The surface covered by this antibody Fv lay on the helices of human cytochrome c oxidase assembly factor 8 (COA8). It was rich in lysine, arginine and glutamate, whose charged tips offer polar bonds and whose long stems offer nonpolar surface. All structures and binding changes described here were computed predictions, not laboratory observations.

Target: APERGAERRDTAPSGVSRFCPPRKSCHDWIGPPDKYSNLRPVHFYIPENESPLEQKLRKLRQETQEWNQQFWANQNLTFSKEKEEFIHSRLKTKGLGLRTESGQKATLNAEEMADFYKEFLSKNFQKHMYYNRDWYKRNFAITFFMGKVALERIWNKLKQKQKKRSN

Starting antibody: VH: EVQLVESGGGLVQPGRSLRLSCAASGFTFSSYGMNWVRQAPGKGLEWVSYISSSGGSTSYADSVQGRFTISRDNGKNSLYLQMNSLRAEDTALYFCAKDTEYGSWYFDYWGQGTMVTVSS VL: QSELTQPRSVSGSPGQSVTISCTGTSSNIGAGYDVHWYQQHPGKAPKLLISDNSNRPSGVPDRFSGSKSGNTASLTISGLQAEDEADYYCQSYDSSLDAYVFGTGTDVTVL

Computed backbone of the complex, before any changes:
């Protein structure tokens, strides 16, 4: 059975503007958590002398970040929406209102909520399997290109040394 | 078998709008970036627009920037091109083209194209 | 729009070799961006022929080969056959335009 009590907040803190790094930064930047995915975006530095291979790596990292943020934003919204729909449906079946006398949102007990968590996990199992496969493929590709960039930099350094010695 | 089928082309007047669609099958659509490439009658190939696998990044040729919008629906395996403020020079056969595996910038599969004619 | 320069046409007899050049600038091929080649028969969509300068995708005959040096890429068709009669386009990326760029296209005629 799924573990009880793992209630997820479905809203990120409101009012946070998109982070905008300094125009001439020489480093990658990590921004504030995205409102919907709750992941921190990386804002990638673009050097003036970026090689085509370095550009491929940077774009691959950027697109992987977008893909990951999109997946978790969608999952968080789906979880929140289906949770509320489940609660509203069960409250309606019991003949109860959506709010208590104190004005707080009516809830279901842990046993009742366990049915939702079990159903949600079951419905999304295959989607998460495909996500994991794609995640590993993307990270393997990134690692591969990081290795190629490292080799390119070593070769450029050796060419500089060889040029100096032949001078 | 990878298939890309474009639709939505036709004859339109200058200044009007048209929306192209591309239905994809035979591959995991959400894993790949997608492109539109056009070819004016009797002319060469011209890249038009790109969209990343998630839809989070887009780019456009200068000739269409601000007038065309690329989008995708990964749930429907579909790519779209909204073409606004159409001009005679937009007359072309429009191809949907699949980007390749991660880290590559070429088009491994193409659709047959849909014809857009902009004429008064 | 920026274009990579290709000869307008080349021709050869069956069995001969032909070479198509693709010349770029310091913002595309000269900057080190890879070159890719497409074949387009009349009335058909383009088909990928060569990727990453010299890589031949599965199903492409080994008579097609590619290379790149400096600002210029080359596609060579050795042992020219009738079905090779088509338009050929090179393609690369241009950093100054932040855009994919195609060559002007080459019409290959088999005599």
């Amino acid at each position: 059975a799924p573990e009880r009590g793992a209630e997820r907040r479905d809203t990120a803190p409101s009012g946070v503007s998109r982070f905008c790094p300094p125009r001439k930064s020489c480093h990658d930047w990590i921004g504030p958590p995205d409102k919907y995915s709750n992941l921190r975006p990386v804002h990638f530095y673009i050097p003036e002398n970026e090689s085509p291979l370095e550009q491929k790596l940077r774009k691959l990292r950027q697109e992987t970040q977008e893909w990951n943020q999109q997946f978790w934003a969608n999952q968080n919204l789906t979880f929140s929406k289906e949770k509320e729909e489940f609660i509203h449906s069960r409250l309606k079946t019991k003949g109860l209102g959506l709010r208590t006398e104190s004005g707080q949102k009516a809830t279901l007990n842990a046993e009742e909520m366990a049915d939702f968590y079990k159903e949600f996990l079951s419905k999304n199992f295959q989607k998460h399997m495909y996500y994991n496969r794609d995640w590993y493929k993307r990270n393997f590709a990134i690692t591969f290109f990081m290795g190629k960039v490292a080799l390119e930099r070593i070769w450029n350094k050796l060419k500089q040394k060889q040029k100096k010695r032949s001078n | 078998e990878v298939q890309l089928v474009e639709s939505g082309g036709g004859l339109v007047q200058p200044g009007r709008s048209l929306r192209l669609s591309c239905a994809a099958s035979g591959f995991t659509f959400s894993s790949y970036g997608m492109n539109w490439v056009r070819q004016a009658p009797g002319k060469g190939l011209e890249w038009v627009s790109y969209i990343s696998s998630s839809g989070g990044s887009t780019s456009y040729a200068d000739s269409v920037q601000g007038r065309f919008t690329i989008s995708r629906d990964n749930g429907k395996n579909s790519l779209y091109l909204q073409m606004n403020s159409l001009r005679a020079e937009d007359t072309a056969l429009y191809f949907c083209a699949k980007d390749t595996e991660y880290g590559s910038w070429y088009f491994d599969y193409w659709g047959q194209g849909t014809m857009v004619t902009v004429s008064s | 729009q920026s274009e990579l320069t290709q000869p307008r046409s080349v021709s050869g007899s069956p069995g001969q070799s032909v070479t198509i050049s693709c010349t770029g600038t310091s913002s595309n091929i000269g900057a080190g961006y890879d070159v890719h080649w497409y074949q387009q028969h009349p009335g058909k969509a383009p088909k990928l022929l060569i990727s990453d300068n010299s890589n031949r995708p599965s199903g492409v005959p080994d008579r097609f080969s590619g290379s790149k040096s400096g600002n210029t890429a080359s596609l060579t068709i050795s042992g020219l056959q009738a079905e090779d009669e088509a338009d050929y386009y090179c393609q690369s990326y241009d950093s100054s335009l932040d855009a994919y760029v195609f060559g002007t296209g080459t019409d290959v005629t088999v005599l």

Numbering runs sequentially along each chain, without an antibody scheme. Binder residues are marked VH or VL, and unmarked residues belong to COA8.

Initially, VH Tyr50 hydrogen-bonded to Glu63, and nearby CDR-H2 serines engaged Glu66 and Arg138. In CDR-H3, VH Tyr102 lay against Leu60, Lys137 and Arg138, while VH Trp105 covered Gln55, Lys56 and Lys59. VL Tyr33 met Pro52 and Gln55, and VL Asp34 paired with Lys56. Each step was compared with the baseline, the best design up to that point.

## Step 1

VH Y106S with VL G32D had higher predicted affinity than the starting design. Neither side chain at VH 106 held a steady contact, and VL 32 only grazed Pro52 before and after, so the contacts did not explain the gain. Both substitutions entered the baseline.

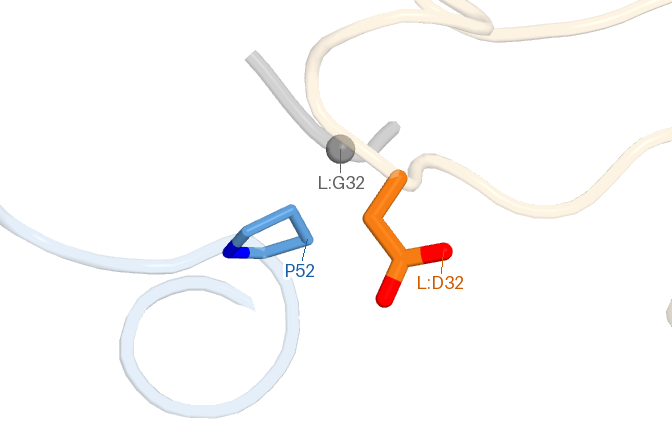
VL G32D beside Pro52, with the old side chain gray, the new one orange and target residues blue. Throughout, dashed lines are the polar contacts of just the one model drawn; only those that persist from model to model count as bonds in the text.

## Step 2

The variant VH Y32E with VL Y100W behaved in the model as a severely compromised binder, with no reliable placement. Neither tyrosine had steadily touched COA8, so the new charge or bulk may have disturbed the antibody's own loops. Both substitutions were dropped.

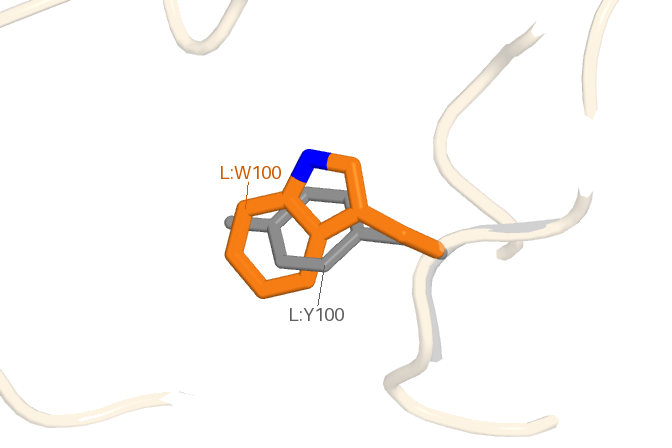
VL Y100W, with the old binder overlaid on the new pose and no target residue close enough to draw.

## Step 3

With VH Y50W and VL D32G in place, the antibody was predicted to bind better. VH Trp50 still rested on Glu63 but lacked the tyrosine's hydrogen bond, and the restored VL Gly32 remained at the edge of Pro52. The pose also shifted, leaving the source of the gain unclear. This became the baseline.

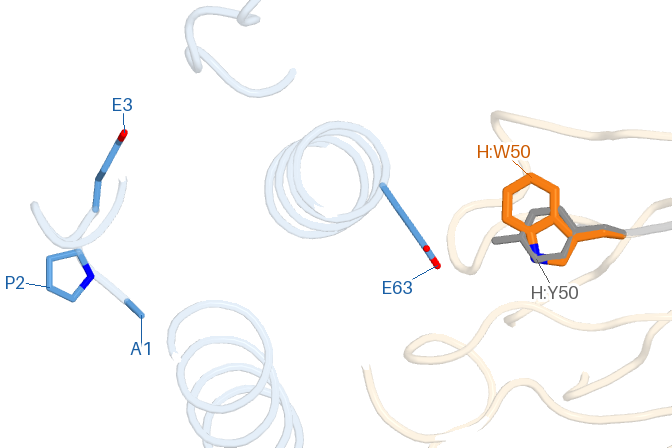
VH Y50W near Glu63 and the target's Ala1, Pro2 and Glu3.

## Step 4

VH W50Y/Y102W produced slightly weaker predicted binding. VH Tyr50 recovered its bond to Glu63. However, VH Tyr102 had fitted against Leu60, Lys137 and Arg138, also hydrogen-bonding to the arginine, whereas tryptophan merely brushed Ala141 and Phe145. The larger ring perhaps fitted that site poorly. The baseline stood.

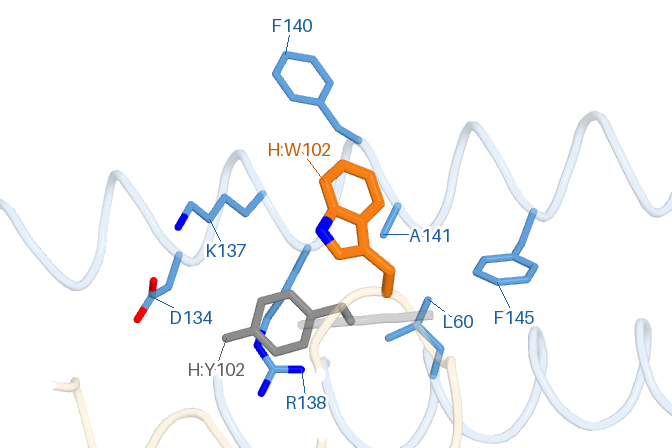
VH Y102W among Leu60, Lys137, Arg138, Ala141 and Phe145.

## Step 5

For VH W50Y/S53W, predicted affinity fell far below the baseline, and no dependable pose emerged. VH Ser53 had hydrogen-bonded to Arg138. Replacing its small hydroxyl side chain with an indole may have crowded CDR-H2 against the helices. Neither substitution was kept.

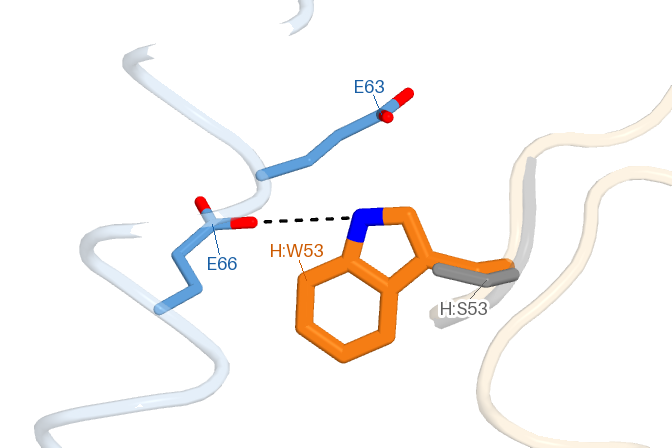
VH S53W with Glu63 and Glu66, the old binder overlaid on the new pose.

## Step 6

VH W50Y/S53T was modelled as a poorer binder and was discarded. Although threonine retains a hydroxyl, VH Thr53 lost the bond to Arg138 and only skimmed the surface, perhaps because its methyl group shifted the loop. Bonds from VH Thr28 to Arg133, VH Ser57 to Glu66 and VH Tyr102 to Arg138 also disappeared, while VH Tyr50 bonded to Glu63 and VH Asn74 to Gln70.

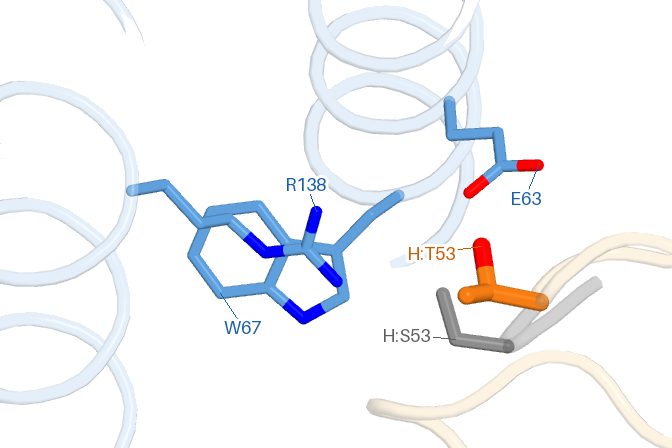
VH S53T beside Glu63, Trp67 and Arg138.

## Step 7

With VH S59E/Y102F and VL G30E, the antibody was expected to bind slightly better. Neither glutamate found a steady partner. Without the hydroxyl, VH Phe102 lost the bond to Arg138 and packed only against Lys137, while framework VH Asn74 gained a bond to Gln70. No single cause was evident, and all three substitutions were carried forward.

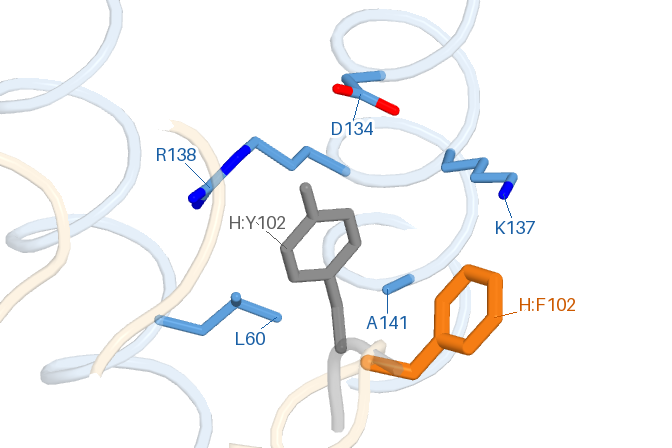
VH Y102F near Leu60, Lys137 and Arg138.

## Step 8

VH W105N with VL A31L/Y93I weakened predicted binding. The broad ring of VH Trp105 had spanned Gln55, Lys56 and Lys59, whereas asparagine scarcely reached Lys56. VL Leu31 settled more firmly on Pro52, but VL Ile93 lost the tyrosine's faint contact with Gln55. Uncovering the lysine stems plausibly outweighed the added packing. The baseline was retained.

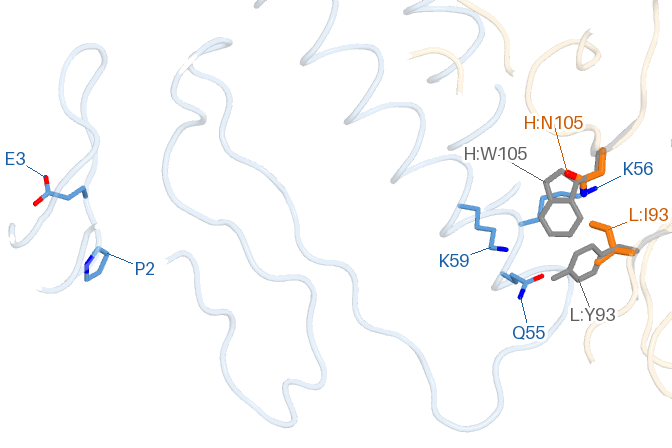
VH W105N and VL Y93I with Gln55, Lys56 and Lys59.

## Step 9

Computed affinity for VH Y32H/S52R with VL D98Y was much lower, and the complex could not be placed with confidence. VH Ser52 had hydrogen-bonded to Glu66, while the other two positions had little or no contact. Arginine might complement that glutamate in charge yet be too long for the space. The set was dropped.

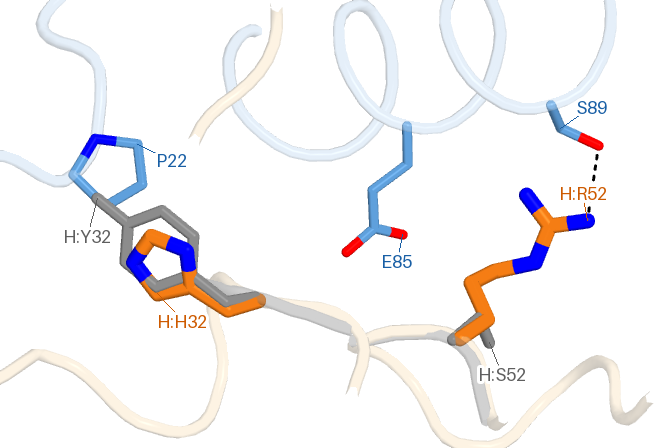
VH S52R/Y32H with Pro22, Glu85 and Ser89, the old binder overlaid on the new pose.

## Step 10

VH W50Y/T100Y/F102S behaved computationally as a greatly impaired binder, without a trustworthy pose. Of the replaced residues, only VH Phe102 had packed firmly, against Lys137. Shrinking that ring to serine was the likeliest cause, although it was not tested alone. The baseline did not change.

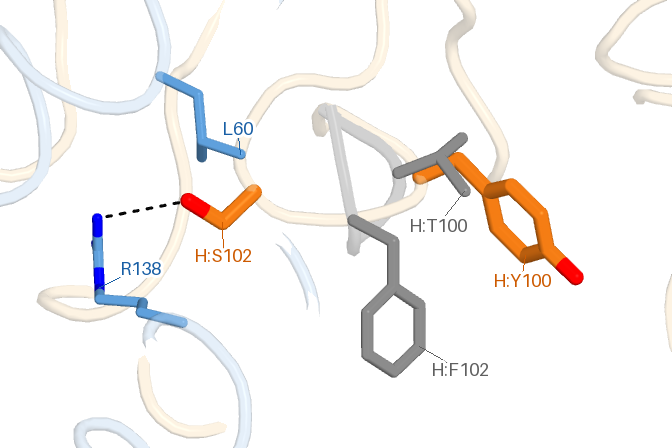
VH F102S/T100Y with Leu60 and Arg138, the old binder overlaid on the new pose.

## Step 11

With VH W50Y/T100F/F102Y and VL E30G/D98E in place, predicted binding improved. VH Tyr50 both bonded to and lay against Glu63, which tryptophan had by then only grazed. VH Tyr102 extended its packing from Lys137 to Leu60 and Arg138. The other positions made no steady contact, so the tyrosines offered a plausible but unproven explanation. All five substitutions entered the baseline.

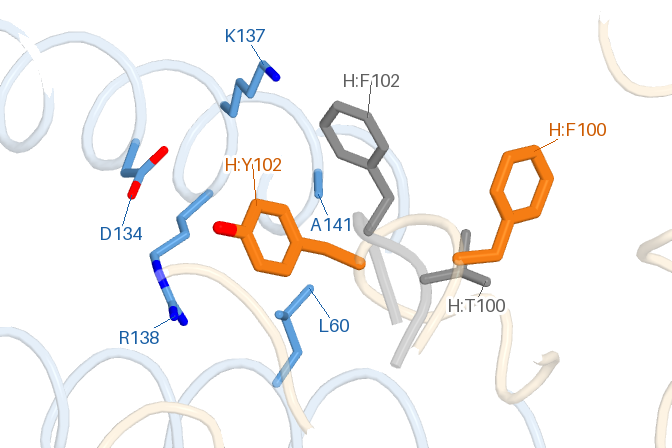
VH F102Y/T100F with Leu60, Lys137 and Arg138.

## Step 12

VH Y102F/S106G produced far weaker predicted binding and was not kept. VH Phe102 preserved the ring's packing and added Ala141, but VH Tyr50 lost Glu63, which bonded instead to VH Ser53 and VH Ser54. Since phenylalanine had been tolerated earlier, glycine may have acted indirectly, loosening CDR-H3 from a position with no steady target contact.

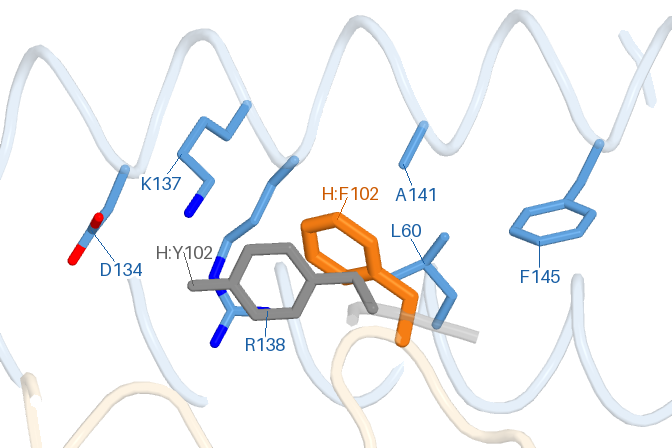
VH Y102F among Leu60, Lys137, Arg138 and Ala141.

## Step 13

VH Y50L/E59I had much lower predicted affinity and no credible binding pose. Leucine could supply neither the ring nor the hydroxyl that VH Tyr50 had presented to Glu63. VH Glu59 had no steady partner, though losing its charge could also have mattered. The baseline stood.

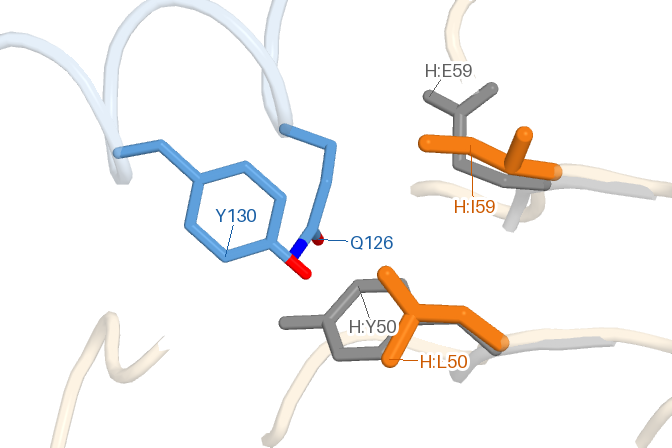
VH Y50L/E59I with Gln126 and Tyr130, the old binder overlaid on the new pose.

## Step 14

VH Y102F/S104Y was modelled as a slightly improved binder and became the baseline. VH Phe102 exchanged Leu60 for Asp134 while staying against Lys137 and Arg138. VH Ser104 had hardly reached Lys56, whereas tyrosine found an aromatic partner in Phe145. VH Tyr32 also gained a bond to Lys137, and the backbone of VH Gly103 lost its bond to Lys56.

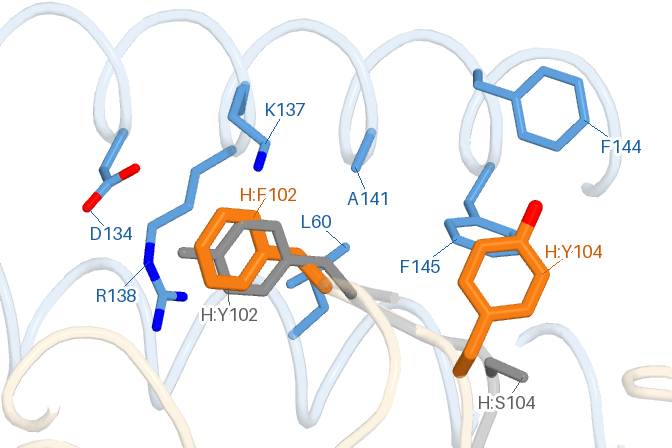
VH Y102F/S104Y with Asp134, Lys137, Arg138 and Phe145.

## Step 15

With VH F102Y and VL Y33V, the antibody was expected to bind far worse. VH Tyr102 gave up packing on Asp134 but bonded to Arg138. VL Val33 still met Pro52 but lacked a hydroxyl for Gln55. Because VH Tyr102 had served in earlier baselines, the valine was the stronger suspect. Neither substitution was retained.

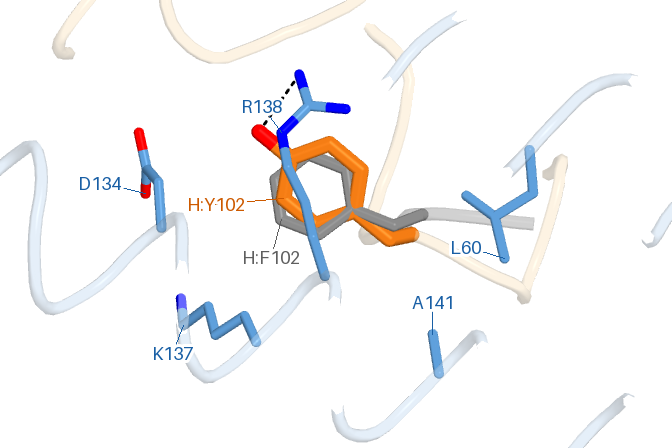
VH F102Y beside Asp134, Lys137 and Arg138.

## Step 16

VL G32Y left predicted binding essentially unaltered. Like glycine, tyrosine only brushed Pro52, suggesting a rim position with room to spare. New packing of VH Trp47, VH Tyr50 and VH Glu59 against the target's N-terminus brought no evident benefit. The baseline kept glycine.

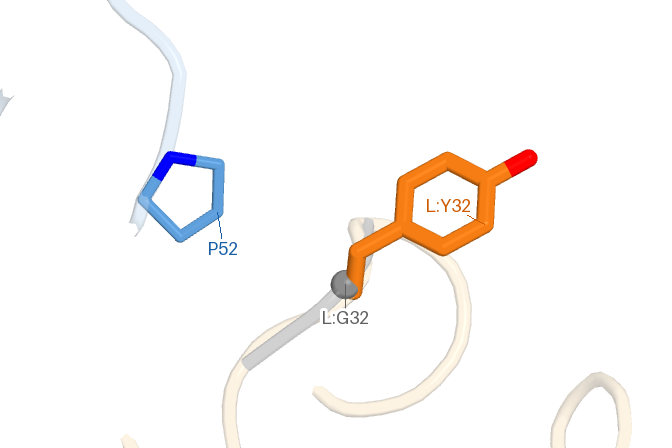
VL G32Y beside Pro52.

## Step 17

VH F100Y with VL E98D had a predicted affinity similar to the baseline and was not adopted. Both substitutions were conservative, and neither position held a steady contact before or after. A new bond from VH Ser31 to Trp67 made no apparent difference.

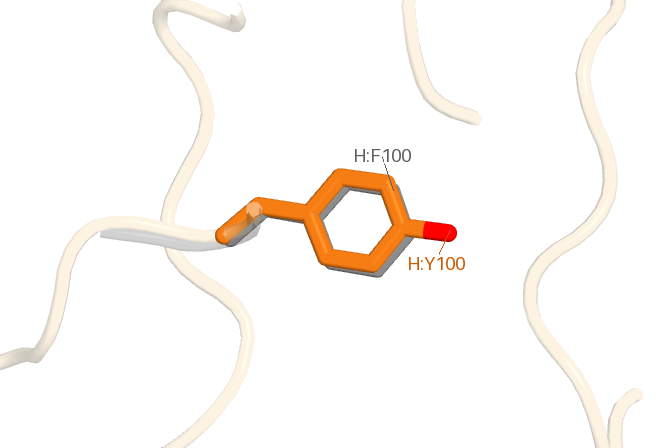
VH F100Y, with no target residue close enough to draw.

## Step 18

VH F100Y/Y104T with VL E98D behaved in the model as equivalent to the baseline, which was retained. VH Thr104 lost the packing on Phe145 and lightly touched Lys56. VH Tyr32 and VH Glu101 released Lys137, while VH Gly103 regained its backbone bond to Lys56, perhaps in compensation. Only VH Y104T distinguished this variant from the previous one, so that ring appeared dispensable.

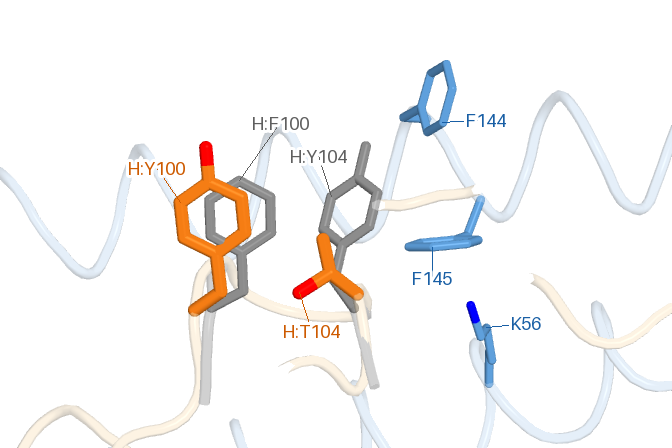
VH Y104T/F100Y with Lys56, Phe144 and Phe145.

## What the predictions favored

The best design came from step 14 and was predicted to bind far better than the start. It carried VH S59E/T100F/Y102F/S104Y/Y106S and VL D98E, and its interface was modelled with confidence.

Final antibody: VH: EVQLVESGGGLVQPGRSLRLSCAASGFTFSSYGMNWVRQAPGKGLEWVSYISSSGGSTEYADSVQGRFTISRDNGKNSLYLQMNSLRAEDTALYFCAKDFEFGYWSFDYWGQGTMVTVSS VL: QSELTQPRSVSGSPGQSVTISCTGTSSNIGAGYDVHWYQQHPGKAPKLLISDNSNRPSGVPDRFSGSKSGNTASLTISGLQAEDEADYYCQSYDSSLEAYVFGTGTDVTVL

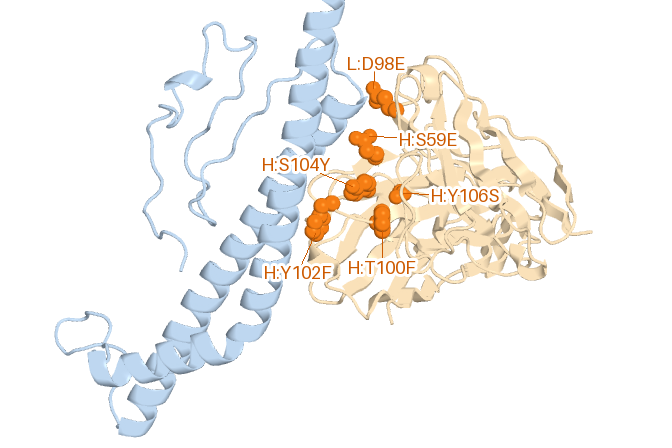
The final complex, with COA8 pale blue, the antibody pale orange and side chains that differ from the start as orange spheres.

The predictions favored aromatic rings laid against COA8's long polar side chains: tyrosine or tryptophan at VH 50 for Glu63, phenylalanine or tyrosine at VH 102 for Lys137 and Arg138, and tryptophan at VH 105 for Gln55, Lys56 and Lys59. Tyrosine at VL 33 both covered Pro52 and bonded to Gln55. Small serines at VH 52 and VH 53 suited Glu66 and Arg138. Acidic residues completed the final interface, with VH Glu59 pairing with Lys59, VH Glu101 with Lys137, and VL Asp34 and VL Asp52 with Lys56.

Most substitutions came in groups, so these preferences remained inferences. VL 32 and VH 104 tolerated variety. The predictions argued against bulk or branching at those CDR-H2 serines, against nonaromatic replacements for the central rings, and against assuming that positions without target contacts, such as VH 106, could be changed freely.